# A minibinder for a LytR/AlgR family response regulator

A phenylalanine on one of the target's helices marks this site, offering an aromatic surface beside a β-strand whose backbone is open to pairing. The target is a LytR/AlgR family response regulator transcription factor from Negativibacillus, and the binder is an 80-residue minibinder. All the structures and binding effects here come from prediction, not measurement.

Target sequence: MLSVIICDDSYEINDDLFEIIEEYFRQKEIPVVIQQYYDSKKLIETMPFFDIMFLDIEMPQYNGIEVAKAFRKKSSWGQIIYVTSYAQYAQTAYSVHAFGYITKPVNENSISSILDEALKYLGKKSPHNRLSIMTEMGVKHVAIEDIYYFETYERKVRMVSKDGKYIFKGTIEEIYKKIDQSIFACPHQSFLVNFLHIDYLKGYDIFIDNGDLIPLSQKRTVEFKKKYYDFLEDTYYMI

Starting binder: MRYVKESIILASGLWILIESPEDPEDGDRGKVKIRTPEGEEREASAKIIVDENGNYEFILMLPEDIREQLERELEEAAEQ

Here is the predicted structure of the unmutated complex.
């Protein structure tokens, strides 16, 4: 599901963008999550996953160019669209590989046109930002990047994440069939591991960057390593 | 207190709008507005969980029928 972020310190402009973008996706019948940020510092501190970001340039603390540079240090993924009153920033937008540039005041036609182009460019599969699960405490909404792994736990599944451990009904196999298999795989029948959080492999052990150790079964080693190295090649420059 | 919005739009037209404090504390509540594909409007709440690093997540306290539909549609979206 697409993730769209809006960051502008102007309440009026941010809300106008939110309404226009929301109506675009509703009319197109395209599933989306749209999130507002008024504060560029909070945006940088959170570093959320995004497919499309509408980003004002002139903001207190961190300007839009500084925000874009911070995100690009972590990933080349995602389309950044600047929205600003200042046409002179068009040259600077190219230097940070922005997808596009819109001058204020914003309108439905300009937003619709640039979203049409951004969606065409996003023709390949992207990592989804969030997973929603039904726990004993209700629906839990978890960022994919915060999930370390899933494990079998007393005939249920336990998700191990940055913010805690959550138990829900299901099996490792059921989750694997429904999750992005380009970023998750089963090194063992009782585990489903997020490739994003593998620190290194050593023998038949998978070292997770939270300090946990996951077994890699002998029967699964060849297939698991192939998927993991494909993920690394697609996600990072290997030297 | 300033509020921020998160909108979730599903392929069916199921629409969920979350309104939350910009700087929430652990255990704060958000408002949830729901519009079904048939145009029925419903309300719910979200529980906000804030970790020691200031990151936060929503636990949506949805009506059972809406929760089941959301789960089904998220599952279908993940298969695409």
């Amino acid at each position: 599901m697409l993730s769209v972020i809006i960051c502008d310190d102007s309440y009026e402009i941010n809300d106008d963008l939110f309404e226009i973008i929301e109506e675009y996706f509703r009319q197109k019948e395209i599933p989306v999550v749209i999130q507002q940020y008024y504060d560029s510092k909070k945006l940088i501190e959170t570093m959320p996953f995004f497919d499309i970001m509408f980003l004002d340039i002139e903001m207190p603390q961190y300007n839009g160019i500084e925000v874009a540079k911070a995100f690009r240090k972590k990933s080349s993924w995602g389309q950044i669209i600047y929205v600003t009153s200042y046409a002179q920033y068009a040259q600077t937008a190219y230097s940070v590989h922005a997808f596009g540039y819109i001058t204020k005041p914003v309108n439905e036609n300009s937003i619709s046109s640039i979203l049409d182009e951004a969606l065409k460019y996003l023709g390949k599969k992207s990592p989804h930002n969030r997973l929603s699960i039904m726990t004993e405490m209700g629906v839990k909404h978890v960022a994919i990047e915060d999930i370390y792994y899933f494990e079998t736990y007393e005939r249920k599944v336990r998700m191990v994440s940055k913010d805690g451990k959550y138990i829900f009904k299901g099996t490792i196999e059921e989750i694997y069939k429904k999750i992005d298999q380009s970023i998750f795989a089963c090194p063992h029948q009782s585990f489903l591991v997020n490739f994003l959080h593998i620190d290194y492999l050593k023998g038949y052990d998978i070292f997770i960057d939270n300090g946990d150790l996951i077994p890699l079964s002998q029967k699964r080693t060849v297939e698991f390593k192939k998927k993991y190295y494909d993920f690394l090649e697609d996600t990072y420059y290997m030297i | 207190m300033r509020y921020v919005k998160e909108s979730i739009i599903l392929a069916s037209g199921l629409w969920i709008l979350i309104e939350s404090p910009e700087d929430p504390e652990d255990g704060d509540r958000g408002k949830v507005k729901i519009r079904t594909p048939e145009g029925e409007e419903r309300e719910a709440s979200a529980k906000i969980i804030v970790d020691e690093n200031g990151n936060y997540e929503f636990i949506l306290m949805l009506p059972e029928d809406i929760r089941e539909q959301l789960e089904r549609e998220l599952e279908e979206a993940a298969e695409q």

That phenylalanine is the target's Phe18, and the binder's Lys5, Ser7 and Leu17 gather around it. The binder's first strand runs along the target's strand, with Lys5, Ser7 and Ile9 making backbone hydrogen bonds to Gln36, Ile34 and Val32, respectively. Each design is made from, and compared with, the best one so far, which I call the reference. Mutated residues always belong to the binder.

## Leucine in place of Ala77

Ala77, on the binder's helix, has no steady contact with the target. As long as leucine is there, the binder is predicted to outbind the starting design. Leu77 rests against the target's Met1 and Pro31, probably because its longer side chain reaches a nonpolar patch that a methyl group cannot. This design becomes the reference.

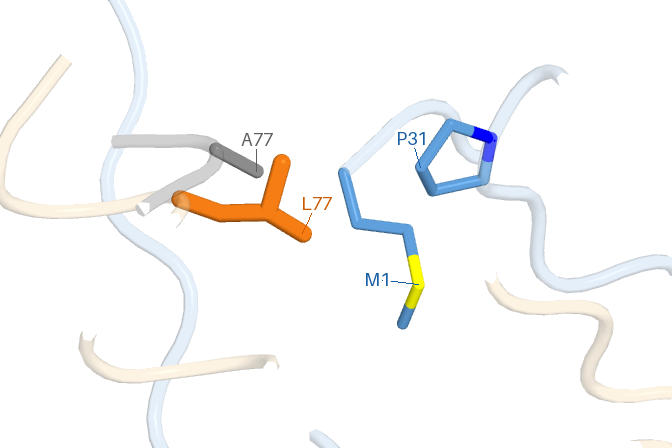
Leucine in place of Ala77 near Met1 and Pro31, with the old side chain gray, the new one orange and the target's residues blue. Here and below, any dashes link polar atoms that lie close in one sampled model; only those that persist from model to model count as bonds in the text.

## Valine, tryptophan and methionine in place of Arg2, Ser7 and Ile9

Arg2 lies against the target's Tyr11 and Tyr38. Ser7 touches the target's Phe18 and hydrogen-bonds to its Glu22, while Ile9 meets that glutamate and Val32. Following these mutations, predicted binding falls sharply, and no reliable complex emerges. Tryptophan may be too large for the serine's place, but the three effects cannot be separated.

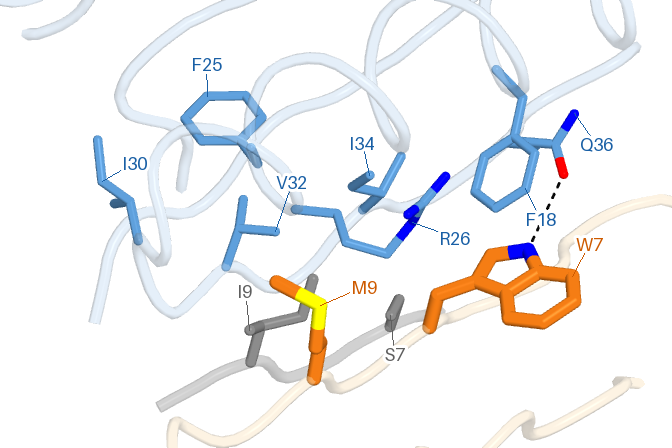
Methionine in place of Ile9 and tryptophan in place of Ser7, with the target's Phe18, Phe25, Val32 and Ile34.

## Tryptophan in place of Ile9

Ile9 sits between the target's Glu22 and Val32, at one end of the paired strands. Swap in tryptophan and the model gives a far weaker binder, with no convincing placement on the target. Here the single mutation is responsible. I suspect the indole cannot fit between helix and strand without disturbing the backbone pairing.

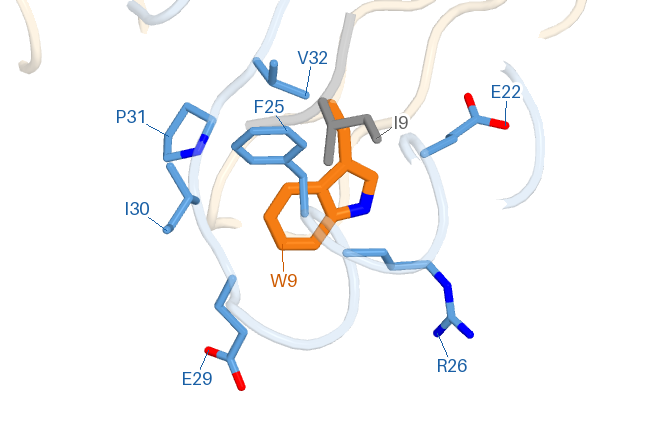
Tryptophan in place of Ile9, with the target's Glu22, Phe25, Arg26 and Val32.

## Methionine in place of Arg2

Arg2 reaches from the binder's N-terminal loop to the target's Tyr11 and Tyr38. With methionine there, the binder is expected to underperform the reference. Met2 still touches both tyrosines and adds Asp39, but the binder's Val4 loses Tyr38, and its Lys5 loses Phe18 and a hydrogen bond to Gln36. Arginine's flat, charged tip may suit the aromatic rings better and help seat the strand that follows.

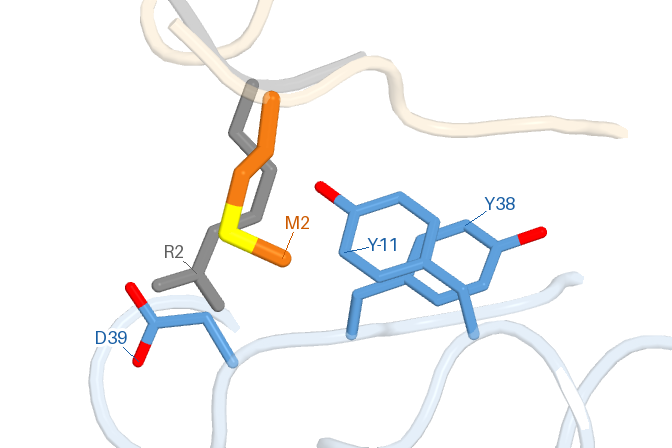
Methionine in place of Arg2 by the target's Tyr11, Tyr38 and Asp39, with the old binder laid onto the new pose.

## Aspartate, histidine and leucine in place of Arg2, Val4 and Glu6

Arg2 and Val4 share the target's Tyr38, while Glu6 lies over Val33 and hydrogen-bonds to Gln35. After these mutations, computed binding is greatly reduced, and the model finds no dependable pose. A short acid would be a poor substitute for arginine against tyrosines, though the other two mutations may contribute.

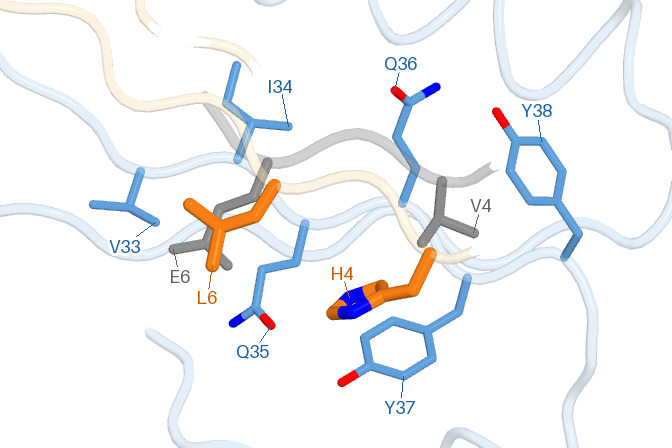
Leucine in place of Glu6 and histidine in place of Val4, along the target's Val33 to Tyr38.

## Tryptophan, glutamine and aspartate in place of Glu6, Glu75 and Gln80

Of these, only Glu6 steadily touches the target, at Val33 and Gln35. Swap in all three and the binder is predicted to bind much like the reference. Trp6 keeps contact with Gln35 but loses the hydrogen bond and Val33, while Gln75 and Asp80 make no lasting contact. Position 6 seems to have room for a large ring. The reference stays.

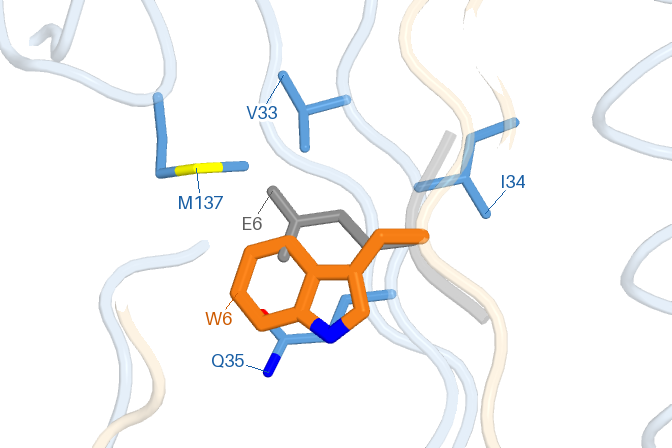
Tryptophan in place of Glu6, with the target's Val33, Ile34, Gln35 and Met137.

## Glutamate, lysine and alanine in place of Ser7, Ile9 and Leu17

Ser7 and Leu17 both touch the target's Phe18, and Ser7 and Ile9 both meet its Glu22. With this trio included, the binder is predicted to fall far short of the reference, and its position becomes uncertain. Each mutation is suspect: Glu7 could repel the target's Glu22, Lys9 brings charge to a packing position, and Ala17 would uncover Phe18.

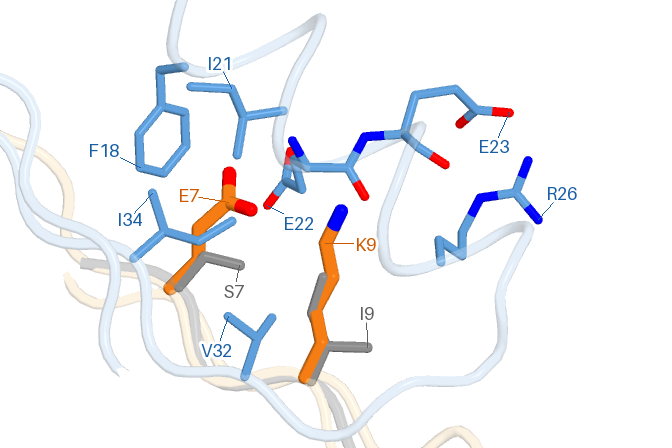
Lysine in place of Ile9 and glutamate in place of Ser7, laid onto the earlier pose near the target's Phe18, Glu22 and Val32.

## Leucine, methionine and arginine in place of Ile9, Leu10 and Trp15

Ile9 contacts the target's Glu22 and Val32, and Leu10 its Met1. Trp15, on the binder's second strand, hydrogen-bonds to the same glutamate. Following these mutations, predicted binding is enhanced.

Leu9 keeps the backbone bond to Val32 and now leans on the target's Phe25 and Arg26. Met10 stays on Met1, and Arg15 forms a salt bridge with the target's Glu22. Better nonpolar fit and charge pairing could both help, apparently enough to offset the binder's Arg35 lying near the like-charged Arg26. All three carry forward in the new reference.

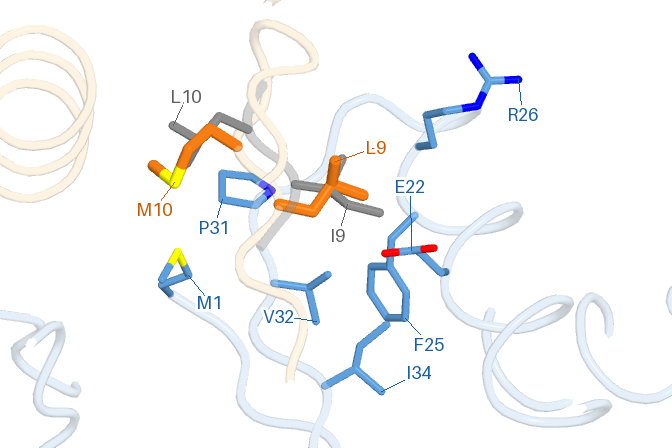
Leucine in place of Ile9 and methionine in place of Leu10, with the target's Met1, Phe25, Arg26 and Val32.

## Asparagine, tyrosine and proline in place of Arg2, Leu9 and Ala11

Arg2 lies on the target's two tyrosines, Leu9 on Phe25, Arg26 and Val32, and Ala11 on Pro31. Swap in this set and the modelled binder ends up far weaker, without a trustworthy pose. Tyr9 recalls the trouble with tryptophan there, but losing Arg2 or stiffening the loop with proline could also matter.

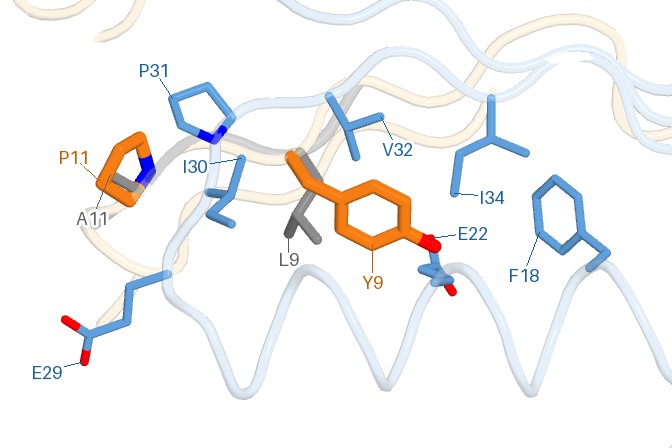
Tyrosine in place of Leu9 and proline in place of Ala11, laid onto the earlier pose near the target's Glu22, Pro31 and Val32.

## Glutamine, tryptophan and tyrosine in place of Val4, Met10 and Gly54

Val4 touches the target's Tyr38 and Met10 its Met1, while Gly54, in the binder's fifth strand, makes no steady contact. With these mutations, the binder is expected to trail the reference badly, and no credible complex forms. All three add bulk, which might crowd the interface or strain the binder's fold, but there are no contacts to settle the question.

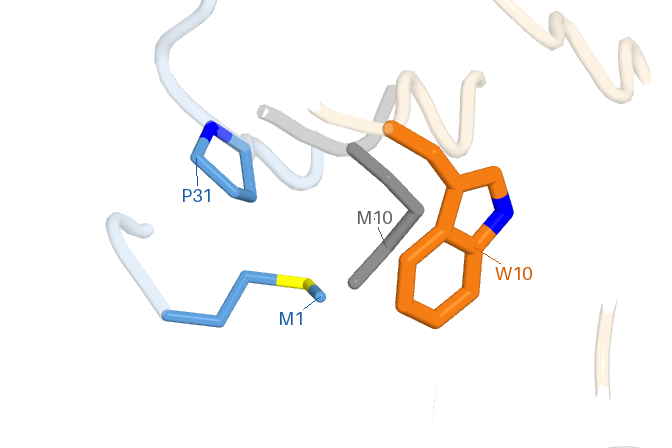
Tryptophan in place of Met10, beside the target's Met1 and Pro31.

## Histidine in place of Glu6

In the current reference, Glu6 rests on the target's Val33 and Gln35. Following this mutation, predicted binding is essentially unaltered. His6 touches only Gln35, and the binder's Lys5 loses a salt bridge to the target's Asp15. The acid at position 6 appears dispensable, but histidine is not carried forward.

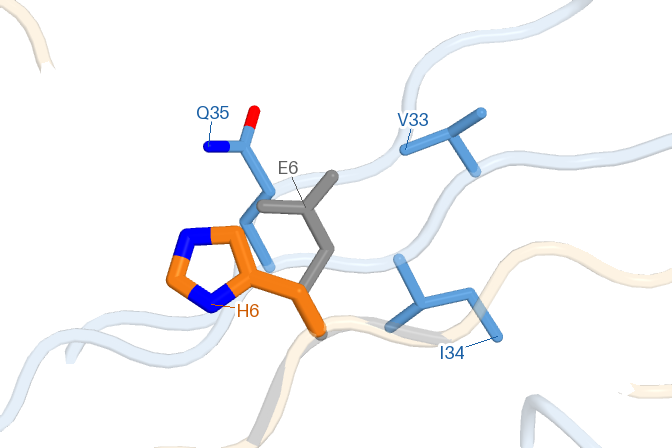
Histidine in place of Glu6, with the target's Val33, Ile34 and Gln35.

## Tyrosine, leucine and tyrosine in place of Glu6, Glu22 and Glu75

Glu6 lies on the target's Val33 and Gln35, the binder's own Glu22 touches Tyr38, and Glu75 forms a salt bridge with Lys178. Swap in these three and the computed binding is about that of the reference. Tyr6 and Leu22 keep their predecessors' partners, while Tyr75 gives up the bridge. That peripheral charge pair probably contributes little, unless another mutation compensates. The reference is unchanged.

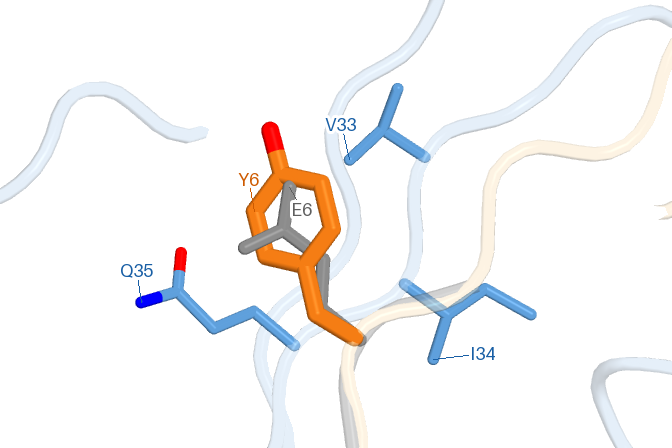
Tyrosine in place of Glu6, with the target's Val33, Ile34 and Gln35.

## Alanine, valine and arginine in place of Val4, Glu6 and Ser20

Val4 touches the target's Tyr38 and Glu6 its Val33 and Gln35, while Ser20, on the second strand, has no steady partner. As long as these mutations are included, the binder is predicted to outbind the reference.

Ala4 meets both Gln36 and Tyr38, Val6 stays on Gln35, and Arg20 hydrogen-bonds to the backbone of the target's Gln36. The binder's Glu22 and Tyr56 gain hydrogen bonds to Tyr11 and Tyr37, although Arg2 leaves Tyr38. Arginine's reach and closer seating over the small alanine are both plausible explanations, and neither is tested alone. This becomes the reference.

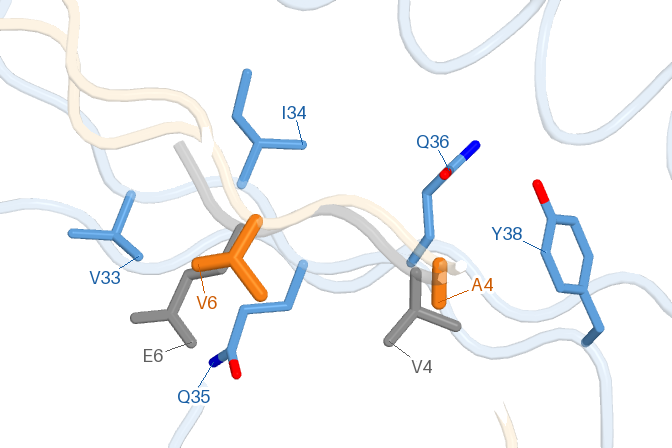
Valine in place of Glu6 and alanine in place of Val4, with the target's Gln35, Gln36 and Tyr38.

## Isoleucine in place of Leu77

Leu77 covers the target's Met1 and Pro31. Following the change to isoleucine, modelled binding is about the same. Ile77 retains Pro31 but not Met1, suggesting that this patch accepts either branched shape. Leucine is kept.

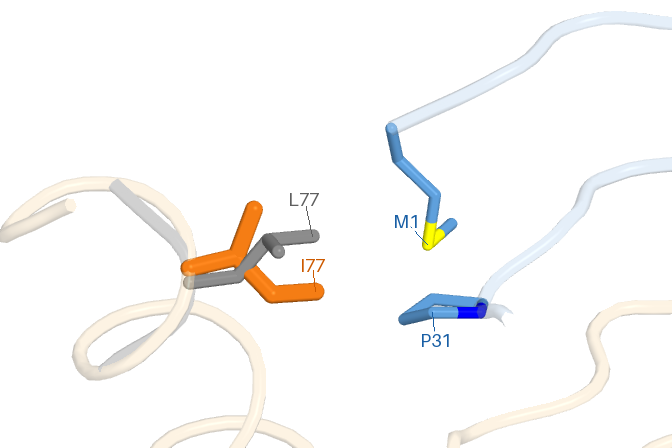
Isoleucine in place of Leu77, beside the target's Met1 and Pro31.

## Tyrosine in place of Phe58

Phe58, on the fifth strand, only grazes the target's Met137. Swap in tyrosine and the prediction is a stronger binder. Tyr58 itself makes no steady contact with the target. The binder's Tyr3 gains a hydrogen bond through the backbone to the target's Tyr38, while its Tyr56, Glu57 and Leu74 lose contacts. These shifts do not clearly explain the gain, which may be indirect. The mutation is kept.

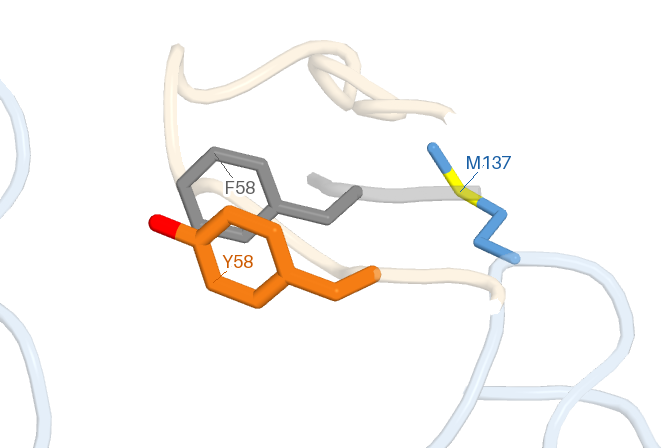
Tyrosine in place of Phe58, near the target's Met137.

## The final design

The Tyr58 design is the best overall, predicted to bind far better than the start and with a confidently modelled interface. It carries Ala4, Val6, Leu9, Met10, Arg15, Arg20, Tyr58 and Leu77.

Final binder: MRYAKVSILMASGLRILIERPEDPEDGDRGKVKIRTPEGEEREASAKIIVDENGNYEYILMLPEDIREQLERELEELAEQ

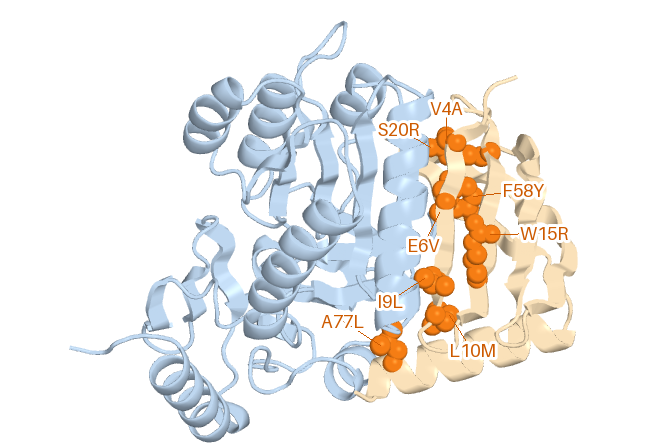
The whole final complex, with the target pale blue, the binder pale orange and the side chains that differ from the start as orange spheres.

## What this target wants

The predictions favor a binder that pairs its backbone with the target's Val32, Ile34 and Gln36 through positions 9, 7 and 5, and covers Phe18 with Lys5, a small Ser7 and Leu17. Position 9 suits a branched aliphatic side chain. They also favor arginine at position 2 against the target's Tyr11, and leucine or isoleucine at 77 on its Pro31. Arg15 facing the target's Glu22, Arg20 reaching its Gln36 backbone and a small residue at 4 all belong to improved designs, though none is tested alone. Tyrosine is preferred at 58 for unclear reasons, and position 6 tolerates varied side chains.

The clearest things to avoid are tryptophan at 9 and methionine at 2. Bulk or charge at 7, tyrosine or lysine at 9, and larger residues at 4 or 10 also deserve caution, although that evidence comes only from combined mutations.